Redesigning a minibinder for a HicB-like antitoxin

The starting design is a helical minibinder of 63 residues, and modelling finds no convincing way for it to sit on its target, a HicB-like antitoxin domain-containing protein from Desulfitobacteriaceae. Plausible as they may look, the structures and binding effects described here are all computed, and none is measured.

Target sequence: MKKYVFTANIGKDEVTGKYKASFPYFPDCSVGGDTFLDTYFMAWTMLERYLYDLVKADMPIPEESYISDSPRQAAVPMEVDMLEIRRKYDKDLINKSIRIPRRLDDMAKAEKINFSQTLREALEEKLEIND

Starting binder: SEEEMQEKIDKIEELLQRLPGKKFFPVKRRLQAFVKSLKELGIAGAEAIADELIKELEEVLNQ

Predicted starting complex, target first:
């Protein structure tokens, strides 16, 4: 599975006390926050979402994804795992064709059970997904 | 100054171990990796960031 590392530049504005994070390789990706932790995780989330959008659009991911040699305020490496990104952001619905016993189908319809929701919940439980 | 930075890193690692695992598992792993890089990379502003992390982690643990 592919893992990527991109450097985020995180700095504190001495006048406001606020933090800002940006990515040299993705100039449209920047965030600000009141604390280091908030800014760090907002930057991480933005990076994950940006990479997910590239993969969904079948666009190339930059391969120069390592810590920058240039000095900057807090050059923070962010490791991203594409499996975790898919788990987080891939909420596209797909059609699945299934076969179930007729008796079970009749009983479930009589109780007005939502098949899609029941399947989703069962899979989430078996995969231990509760987010 | 290197000794002071190592003491701060040790403190951060201790605080991370005390975080409740259920709620903070994704945070814990990512911050542990980041703290490791602070030791190895000589990042500008690393002492100030370590101080802020200690402060913020202690606030979380007091809840």
């Amino acid at each position: 599975m592919k893992k990527y590392v991109f450097t985020a530049n995180i700095g504190k504005d001495e006048v406001t006390g606020k933090y800002k994070a940006s990515f040299p390789y993705f100039p449209d990706c920047s965030v600000g926050g009141d604390t280091f932790l908030d800014t760090y995780f907002m930057a991480w989330t933005m990076l994950e979402r940006y990479l997910y959008d590239l993969v969904k659009a079948d666009m190339p991911i930059p391969e120069e994804s390592y810590i920058s040699d240039s000095p900057r305020q807090a050059a923070v490496p962010m490791e991203v795992d594409m499996l975790e990104i898919r788990r987080k952001y891939d909420k596209d619905l797909i059609n699945k064709s299934i076969r179930i016993p007729r008796r079970l189908d009749d009983m479930a319809k009589a109780e007005k059970i939502n098949f899609s929701q029941t399947l989703r919940e069962a899979l989430e439980e078996k995969l231990e997904i509760n987010d | 100054s290197e000794e002071e930075m190592q003491e701060k890193i040790d403190k951060i690692e201790e605080l991370l171990q005390r975080l409740p695992g259920k709620k903070f598992f994704p945070v814990k792993r990512r911050l542990q990796a980041f703290v490791k890089s602070l030791k190895e990379l000589g990042i500008a502003g690393a002492e100030a960031i370590a101080d802020e992390l200690i402060k913020e982690l202690e606030e979380v643990l007091n809840q």

Each variant makes substitutions in the binder and is compared with the template, meaning the best design up to that point.

With the starting design as the baseline, Val27Glu + Phe34Leu raises predicted affinity. The binder now settles into a definite position, with Leu34 on its second helix resting against the target's Tyr40 and Glu27 grazing the target's Phe41. Leucine may fit this aromatic surface more easily than a rigid ring does, but the two substitutions arrive together and share the credit. This variant becomes the template.

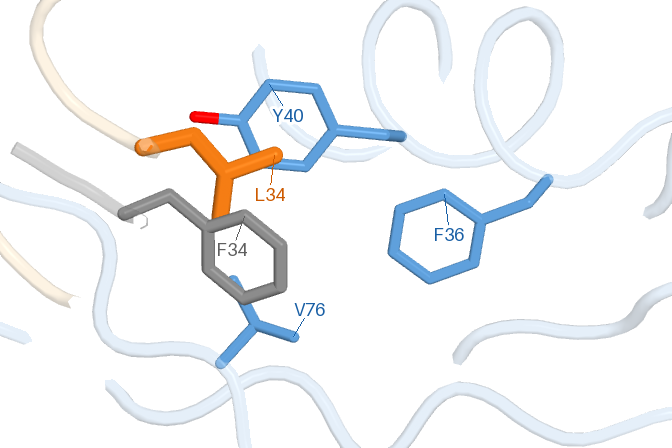
Phe34Leu near the target's Phe36, Tyr40 and Val76, with the old side chain in gray, the new one in orange and target residues in blue. Dashes in these pictures mark polar contacts in a single prediction; the discussion ignores those that don't recur across predictions.

Set against the template, Phe25Trp + Arg30Gln is predicted to bind about equally well. Neither side chain at 25 keeps a steady hold on the target. Arg30 lies across the target's Phe41 and Trp44, hydrogen bonds to Thr45 and forms a salt bridge with Glu48. Gln30 gives up those links to Thr45 and Glu48 but keeps the aromatic packing and hydrogen bonds to the target's Tyr40, Trp44 and Glu79 backbone, which may be an even trade. The template stays.

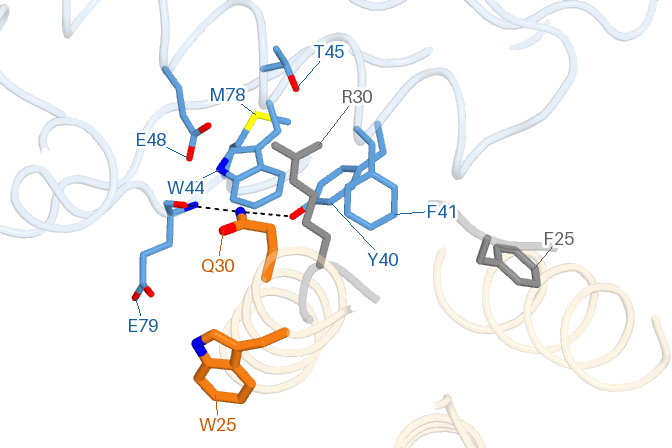
Arg30Gln and Phe25Trp, shown with the target's Tyr40, Phe41, Trp44, Thr45, Glu48 and Glu79.

The computed affinity of Leu34Ala + Ala44Val falls far short of the template's. In the template, Leu34 covers the target's Tyr40, and Ala44, in a loop, makes a backbone hydrogen bond with the target's Ala75. The variant has no reliable placement at all. Alanine removes most of a hydrophobic side chain and branched valine could disturb the loop, so either might be responsible.

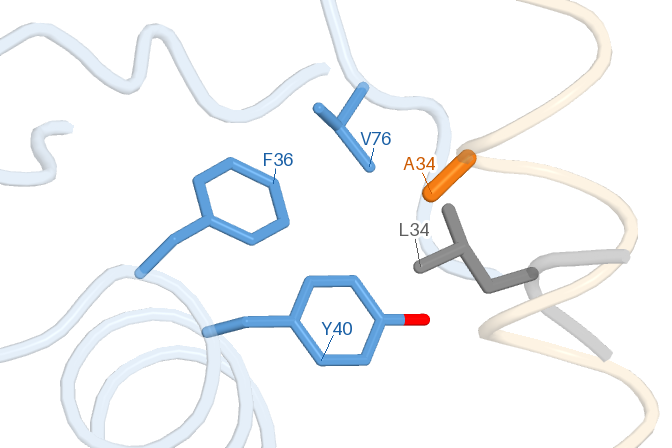
Leu34Ala beside the target's Phe36, Tyr40 and Val76.

For Glu27Leu + Leu53Met, the prediction is a loss of binding. Leu27 leans more fully on the target's Phe41 than glutamate does, and Met53, on the third helix, meets the target's Leu37 just as leucine does. Elsewhere, the binder's Arg30 loses its hydrogen bond to Thr45 and its Ala33 leaves the target's Trp44. The added hydrophobic contact may come at the price of a poorer fit nearby.

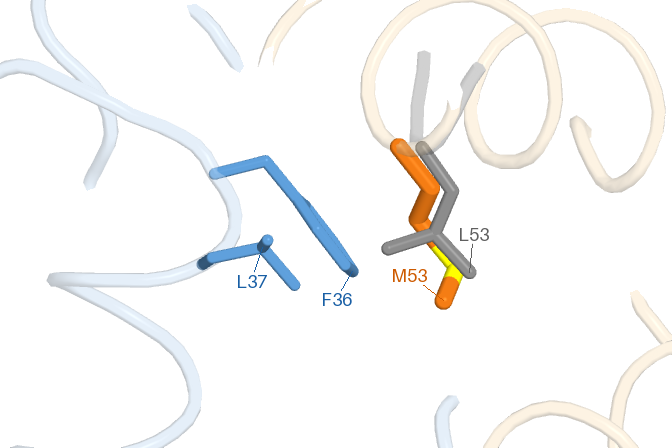
Leu53Met next to the target's Phe36 and Leu37.

Relative to the template, Arg30Asp + Leu41Ile sharply lowers predicted affinity. The binder loses its defined position on the target. Leu41 only brushes the target's Pro77 to begin with, whereas Arg30 is deeply involved. Putting a negative charge near the target's Glu48 is the likelier problem, though this pair cannot establish that.

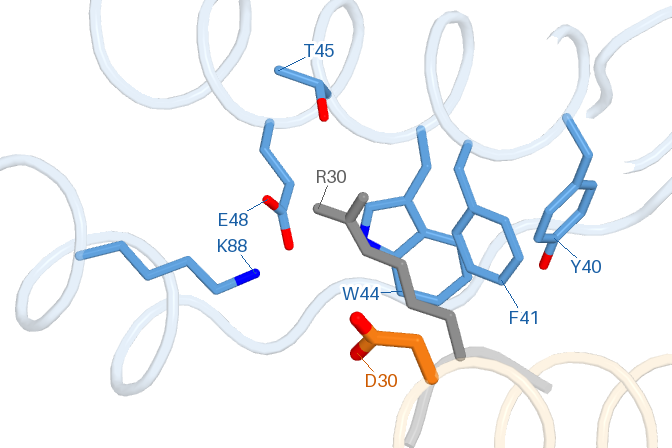
Arg30Asp among the target's Tyr40, Phe41, Trp44, Thr45, Glu48 and Lys88.

Arg30Glu on its own also comes out far inferior to the template in modelled binding. Again no dependable complex forms, and this time position 30 alone is responsible. Since the variant carrying glutamine, which has nearly the same shape, holds up, the likely cause is a negative charge against aromatic rings and close to the target's Glu48.

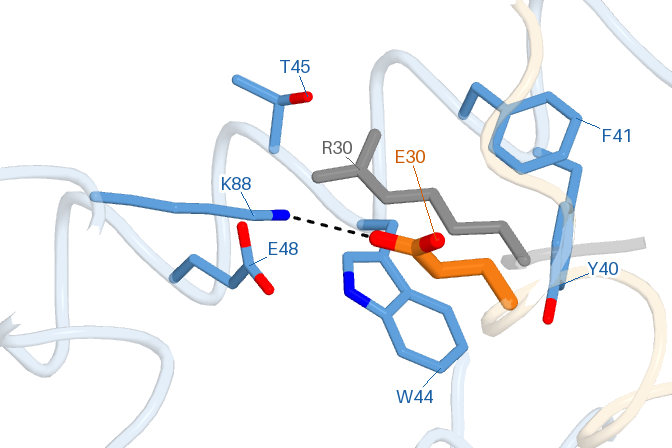
Arg30Glu with the target's Tyr40, Phe41, Trp44, Thr45, Glu48 and Lys88.

The affinity predicted for Leu31Ile + Ala44Pro exceeds the template's. Ile31 sits on the target's Phe41, as leucine does. Pro44 rests on the target's Gln73, and the backbone bond to Ala75 goes, in keeping with proline's lack of an amide hydrogen. The binder shifts: its Arg29, Leu34 and Glu52 gain hydrogen bonds to the target's Glu79 backbone, Tyr40 and Leu37 backbone respectively, while a few contacts on the third helix drop away. The gain may come from this reseating, and both substitutions enter the template.

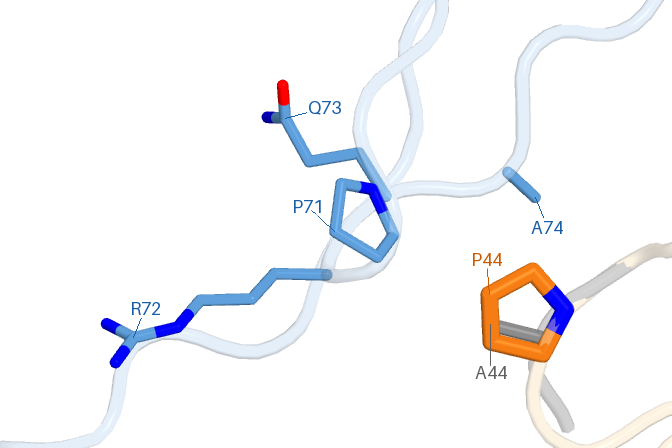
Ala44Pro by the target's Pro71, Arg72, Gln73 and Ala74, with the old binder superimposed on the new pose.

Glu56Phe registers as a gain in predicted binding. Glu56, on the third helix, touches the target's Leu37, and phenylalanine reaches both Leu37 and Phe41. An aromatic ring probably suits this hydrophobic patch better than a carboxylate that prefers water, enough to outweigh the binder's Glu52 losing its packing against Leu37. Phe56 is carried forward.

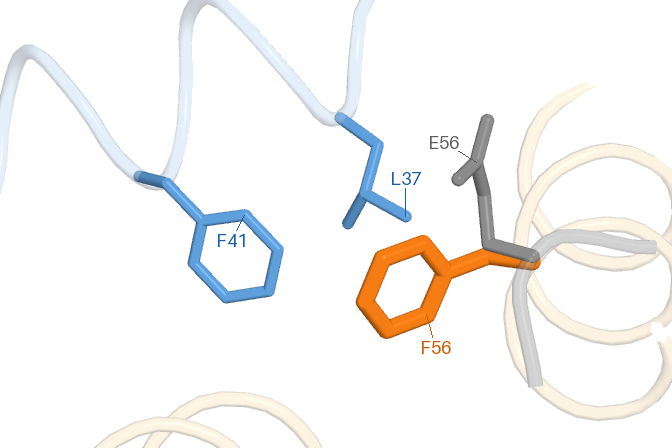
Glu56Phe alongside the target's Leu37 and Phe41.

Taking this new template as the baseline, Arg30Phe lowers computed affinity. The ring still lies on the target's Phe41 and Trp44, but it presses against Glu48 with no charge to offer and cannot hydrogen bond to Thr45. The binder's Arg29 also loses its salt bridge with the target's Glu84. A bulky, rigid ring may be awkward at the polar edge of this site.

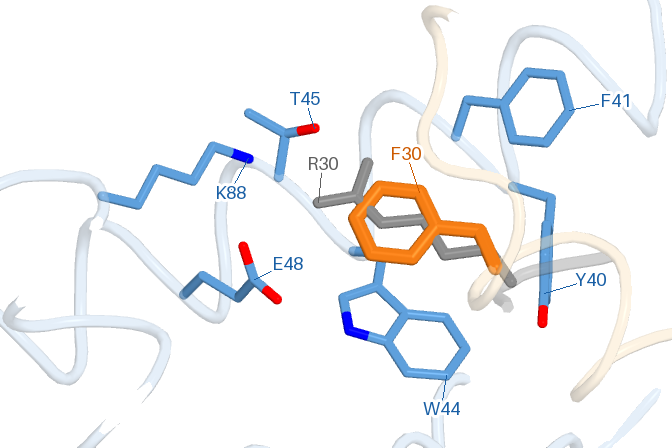
Arg30Phe amid the target's Tyr40, Phe41, Trp44, Thr45, Glu48 and Lys88.

When Arg30Val is set against the template, their predicted binding is about level. Valine nestles against the target's Tyr40, Phe41 and Trp44, and the binder's Arg29 leaves the target's Glu79 and Glu84 to pair with Glu48. Arginine at 30 thus looks replaceable, perhaps because a compact side chain keeps the packing while a neighbor takes over the salt bridge. The template retains Arg30.

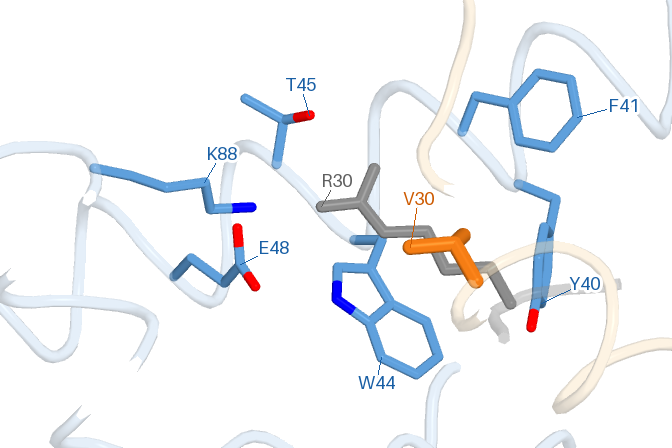
Arg30Val with the target's Tyr40, Phe41, Trp44, Thr45, Glu48 and Lys88 around it.

The expected affinity of Glu52Lys trails the template's by a wide margin. Glu52 lies against the target's Phe36 and hydrogen bonds to the backbone of Phe36 and Leu37. These residues begin a helix, where exposed amide groups welcome a negatively charged acceptor. Lysine cannot play that part and only skims Leu37. The binder's Leu34 and Phe56 also slip off the target's Phe36 and Phe41, suggesting that Glu52 helps hold the wider interface in register.

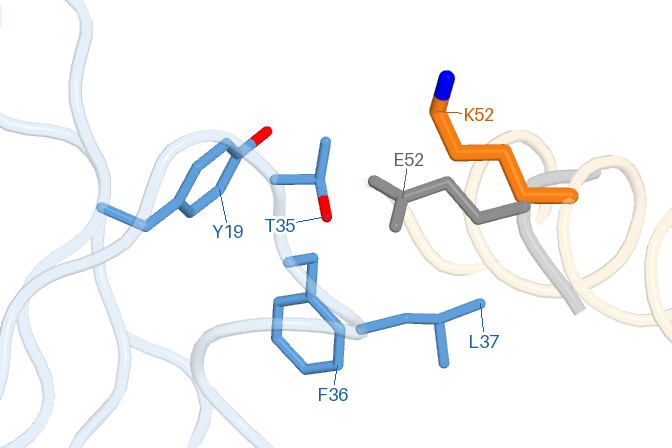
Glu52Lys near the target's Tyr19, Thr35, Phe36 and Leu37.

The predicted result for Lys22Asn + Leu34Val is a large loss. Asn22 drops a faint contact between the binder's loop and the target's Glu128. Val34 still touches the target's Phe36 and Tyr40 but loses the backbone hydrogen bond to Tyr40. Valine is shorter than leucine and less comfortable in a helix, which may matter, although these modest contact changes do not fully explain the drop.

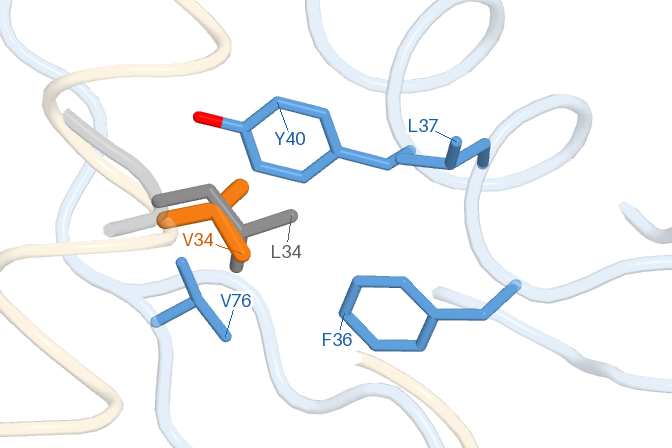
Leu34Val facing the target's Phe36, Leu37, Tyr40 and Val76.

Pro44Ala keeps predicted affinity near the template's baseline. Alanine meets the target's Gln73 as proline does, and the binder's Leu41 and Glu52 pick up contacts with the target's Pro77, Thr35 and Leu37. Proline therefore seems dispensable here. That hints that Leu31Ile drove the earlier joint gain, though the template has since acquired Phe56. Pro44 stays.

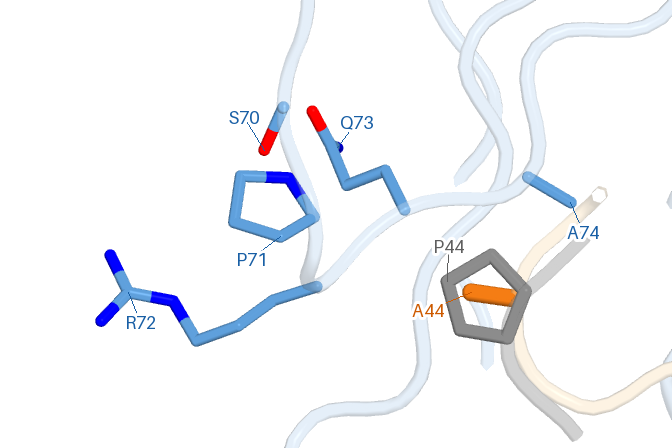
Pro44Ala beside the target's Ser70, Pro71, Arg72, Gln73 and Ala74.

Compared with the template, Arg29Trp + Glu52Gln is predicted to bind far more weakly. Trp29 trades salt bridges with the target's Glu79 and Glu84 for contact with Trp44. Gln52 keeps the hydrogen bonds to the target's Phe36 and Leu37 backbone, but loses its charge and its packing on Phe36. Both substitutions remove a charge that appears well placed, and their effects cannot be separated.

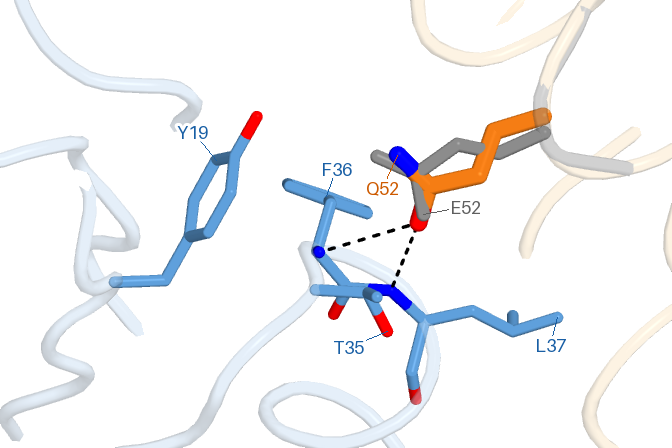
Glu52Gln with the target's Tyr19, Thr35, Phe36 and Leu37.

The modelled affinity of Pro26Asp surpasses the template's. Pro26, early in the second helix, has no lasting contact with the target, while aspartate forms a salt bridge with the target's Lys88. An idle position seems to become a useful charge pair at the rim of the interface, and Asp26 joins the template.

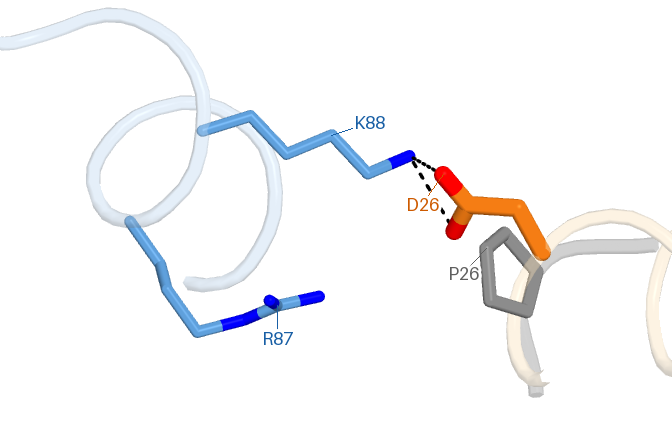
Pro26Asp near the target's Arg87 and Lys88.

For Lys22Ser, the prediction is essentially no change in binding. Serine, like lysine, makes only glancing contact with the target's Glu128. Lysine's charge appears to add little, which makes Leu34Val the stronger suspect in the earlier pairing with Lys22Asn. The template is unchanged.

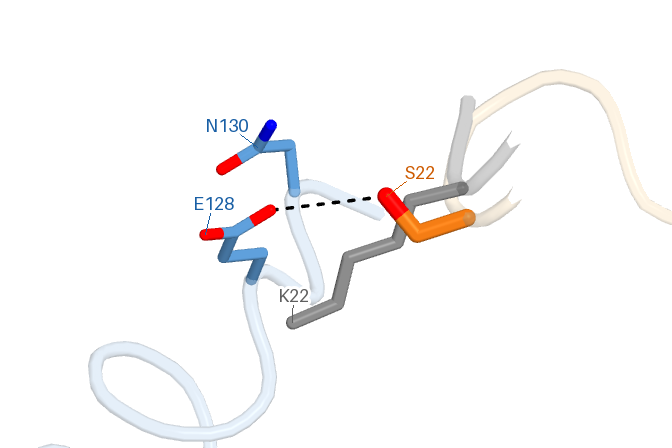
Lys22Ser by the target's Glu128 and Asn130.

Asp26Glu leaves computed affinity around the template's level. The longer side chain keeps the salt bridge with the target's Lys88 and lies along that lysine, but it also approaches the like charge of the target's Glu48. These effects may cancel, and Asp26 remains.

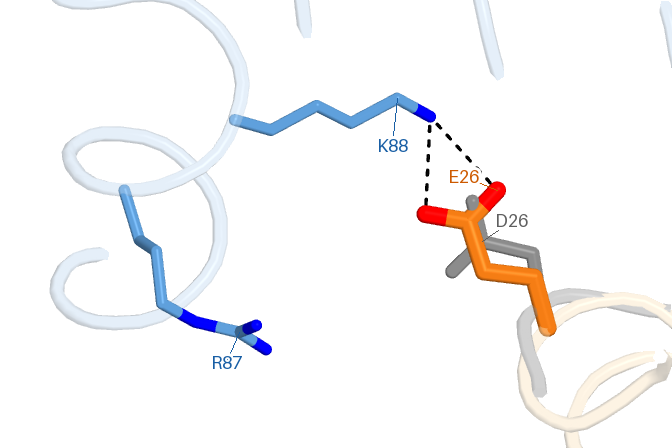
Asp26Glu with the target's Arg87 and Lys88.

Set beside the template, Glu27Ser is all but indistinguishable in predicted binding. Glu27 rests on the target's Phe41 in the current template, and serine hardly reaches it. That contact appears to contribute little, perhaps because the binder's Arg30, Ile31 and Phe56 already surround the ring. Glu27 is kept.

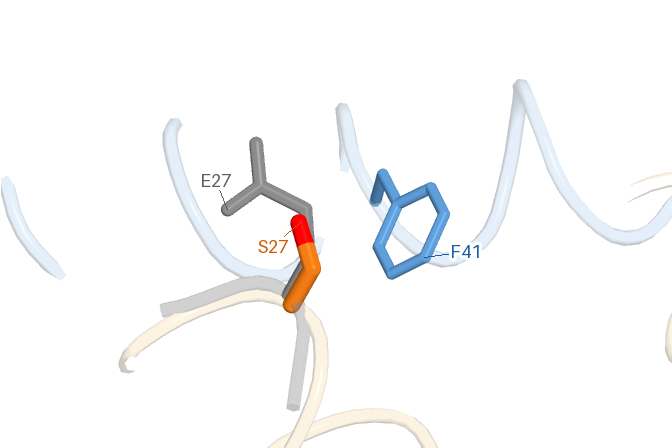
Glu27Ser next to the target's Phe41.

The affinity expected from Glu52Asp + Phe56Glu is below the template's. The shorter Asp52 leaves the target's Phe36 and Leu37 backbone for a hydrogen bond with Tyr19. Glu56 takes over those backbone bonds, but phenylalanine's contact with the target's Phe41 is gone. The binder shifts too, its Leu34 losing the bond to Tyr40 and its Pro44 leaving Gln73. One acid can apparently stand in for another at the helix tip, but the rearrangement does not seem to make up for what is lost.

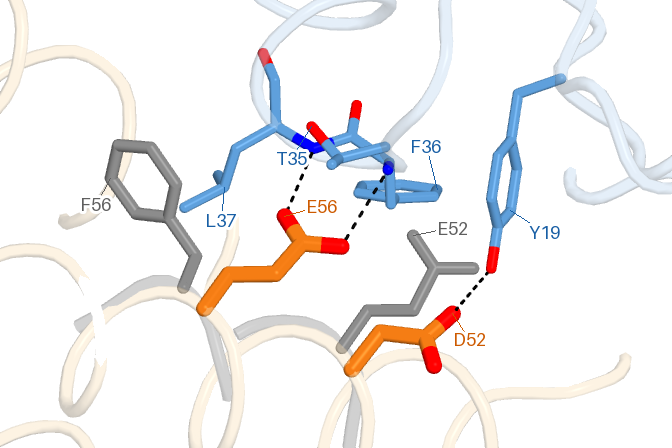
Phe56Glu and Glu52Asp by the target's Tyr19, Thr35, Phe36 and Leu37, with the old binder superimposed on the new pose.

The best design overall carries Pro26Asp + Val27Glu + Leu31Ile + Phe34Leu + Ala44Pro + Glu56Phe. It is predicted to bind far better than the starting design, with a confidently modelled interface.

Final binder: SEEEMQEKIDKIEELLQRLPGKKFFDEKRRIQALVKSLKELGIPGAEAIADELIKFLEEVLNQ

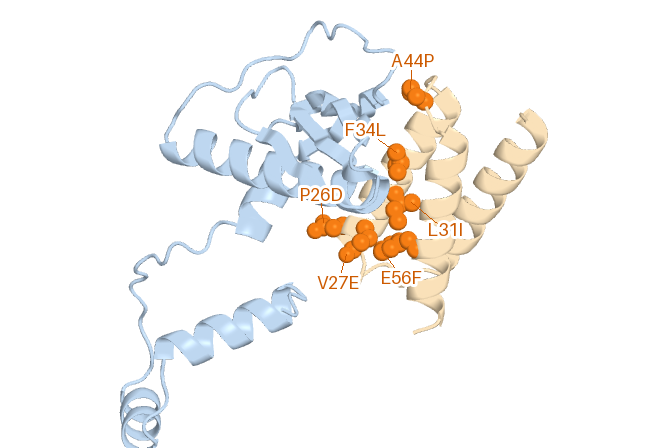
The whole final complex, with the target in pale blue, the binder in pale orange and the side chains that differ from the start as orange spheres.

The predictions favor a binder that covers the target's hydrophobic helix face of Phe36, Leu37, Tyr40, Phe41 and Trp44. On the binder, that means isoleucine at 31, leucine at 34 and phenylalanine at 56, supported by Ala33, Ile49 and Leu53. Around this core, they favor glutamate at 52 to accept hydrogen bonds from the start of the target's helix, and either acid at 26 to meet the target's Lys88. Position 30 does well with arginine and tolerates valine and apparently glutamine, while the binder's Arg29 offers a partner for the target's Glu84. Binder positions 22, 27 and 44 have some latitude.

The predictions argue against an acid or phenylalanine at 30 and against lysine at 52. Shrinking Leu34, or removing the charges at 29 and 52 together, also looks costly, though that evidence comes only from paired substitutions.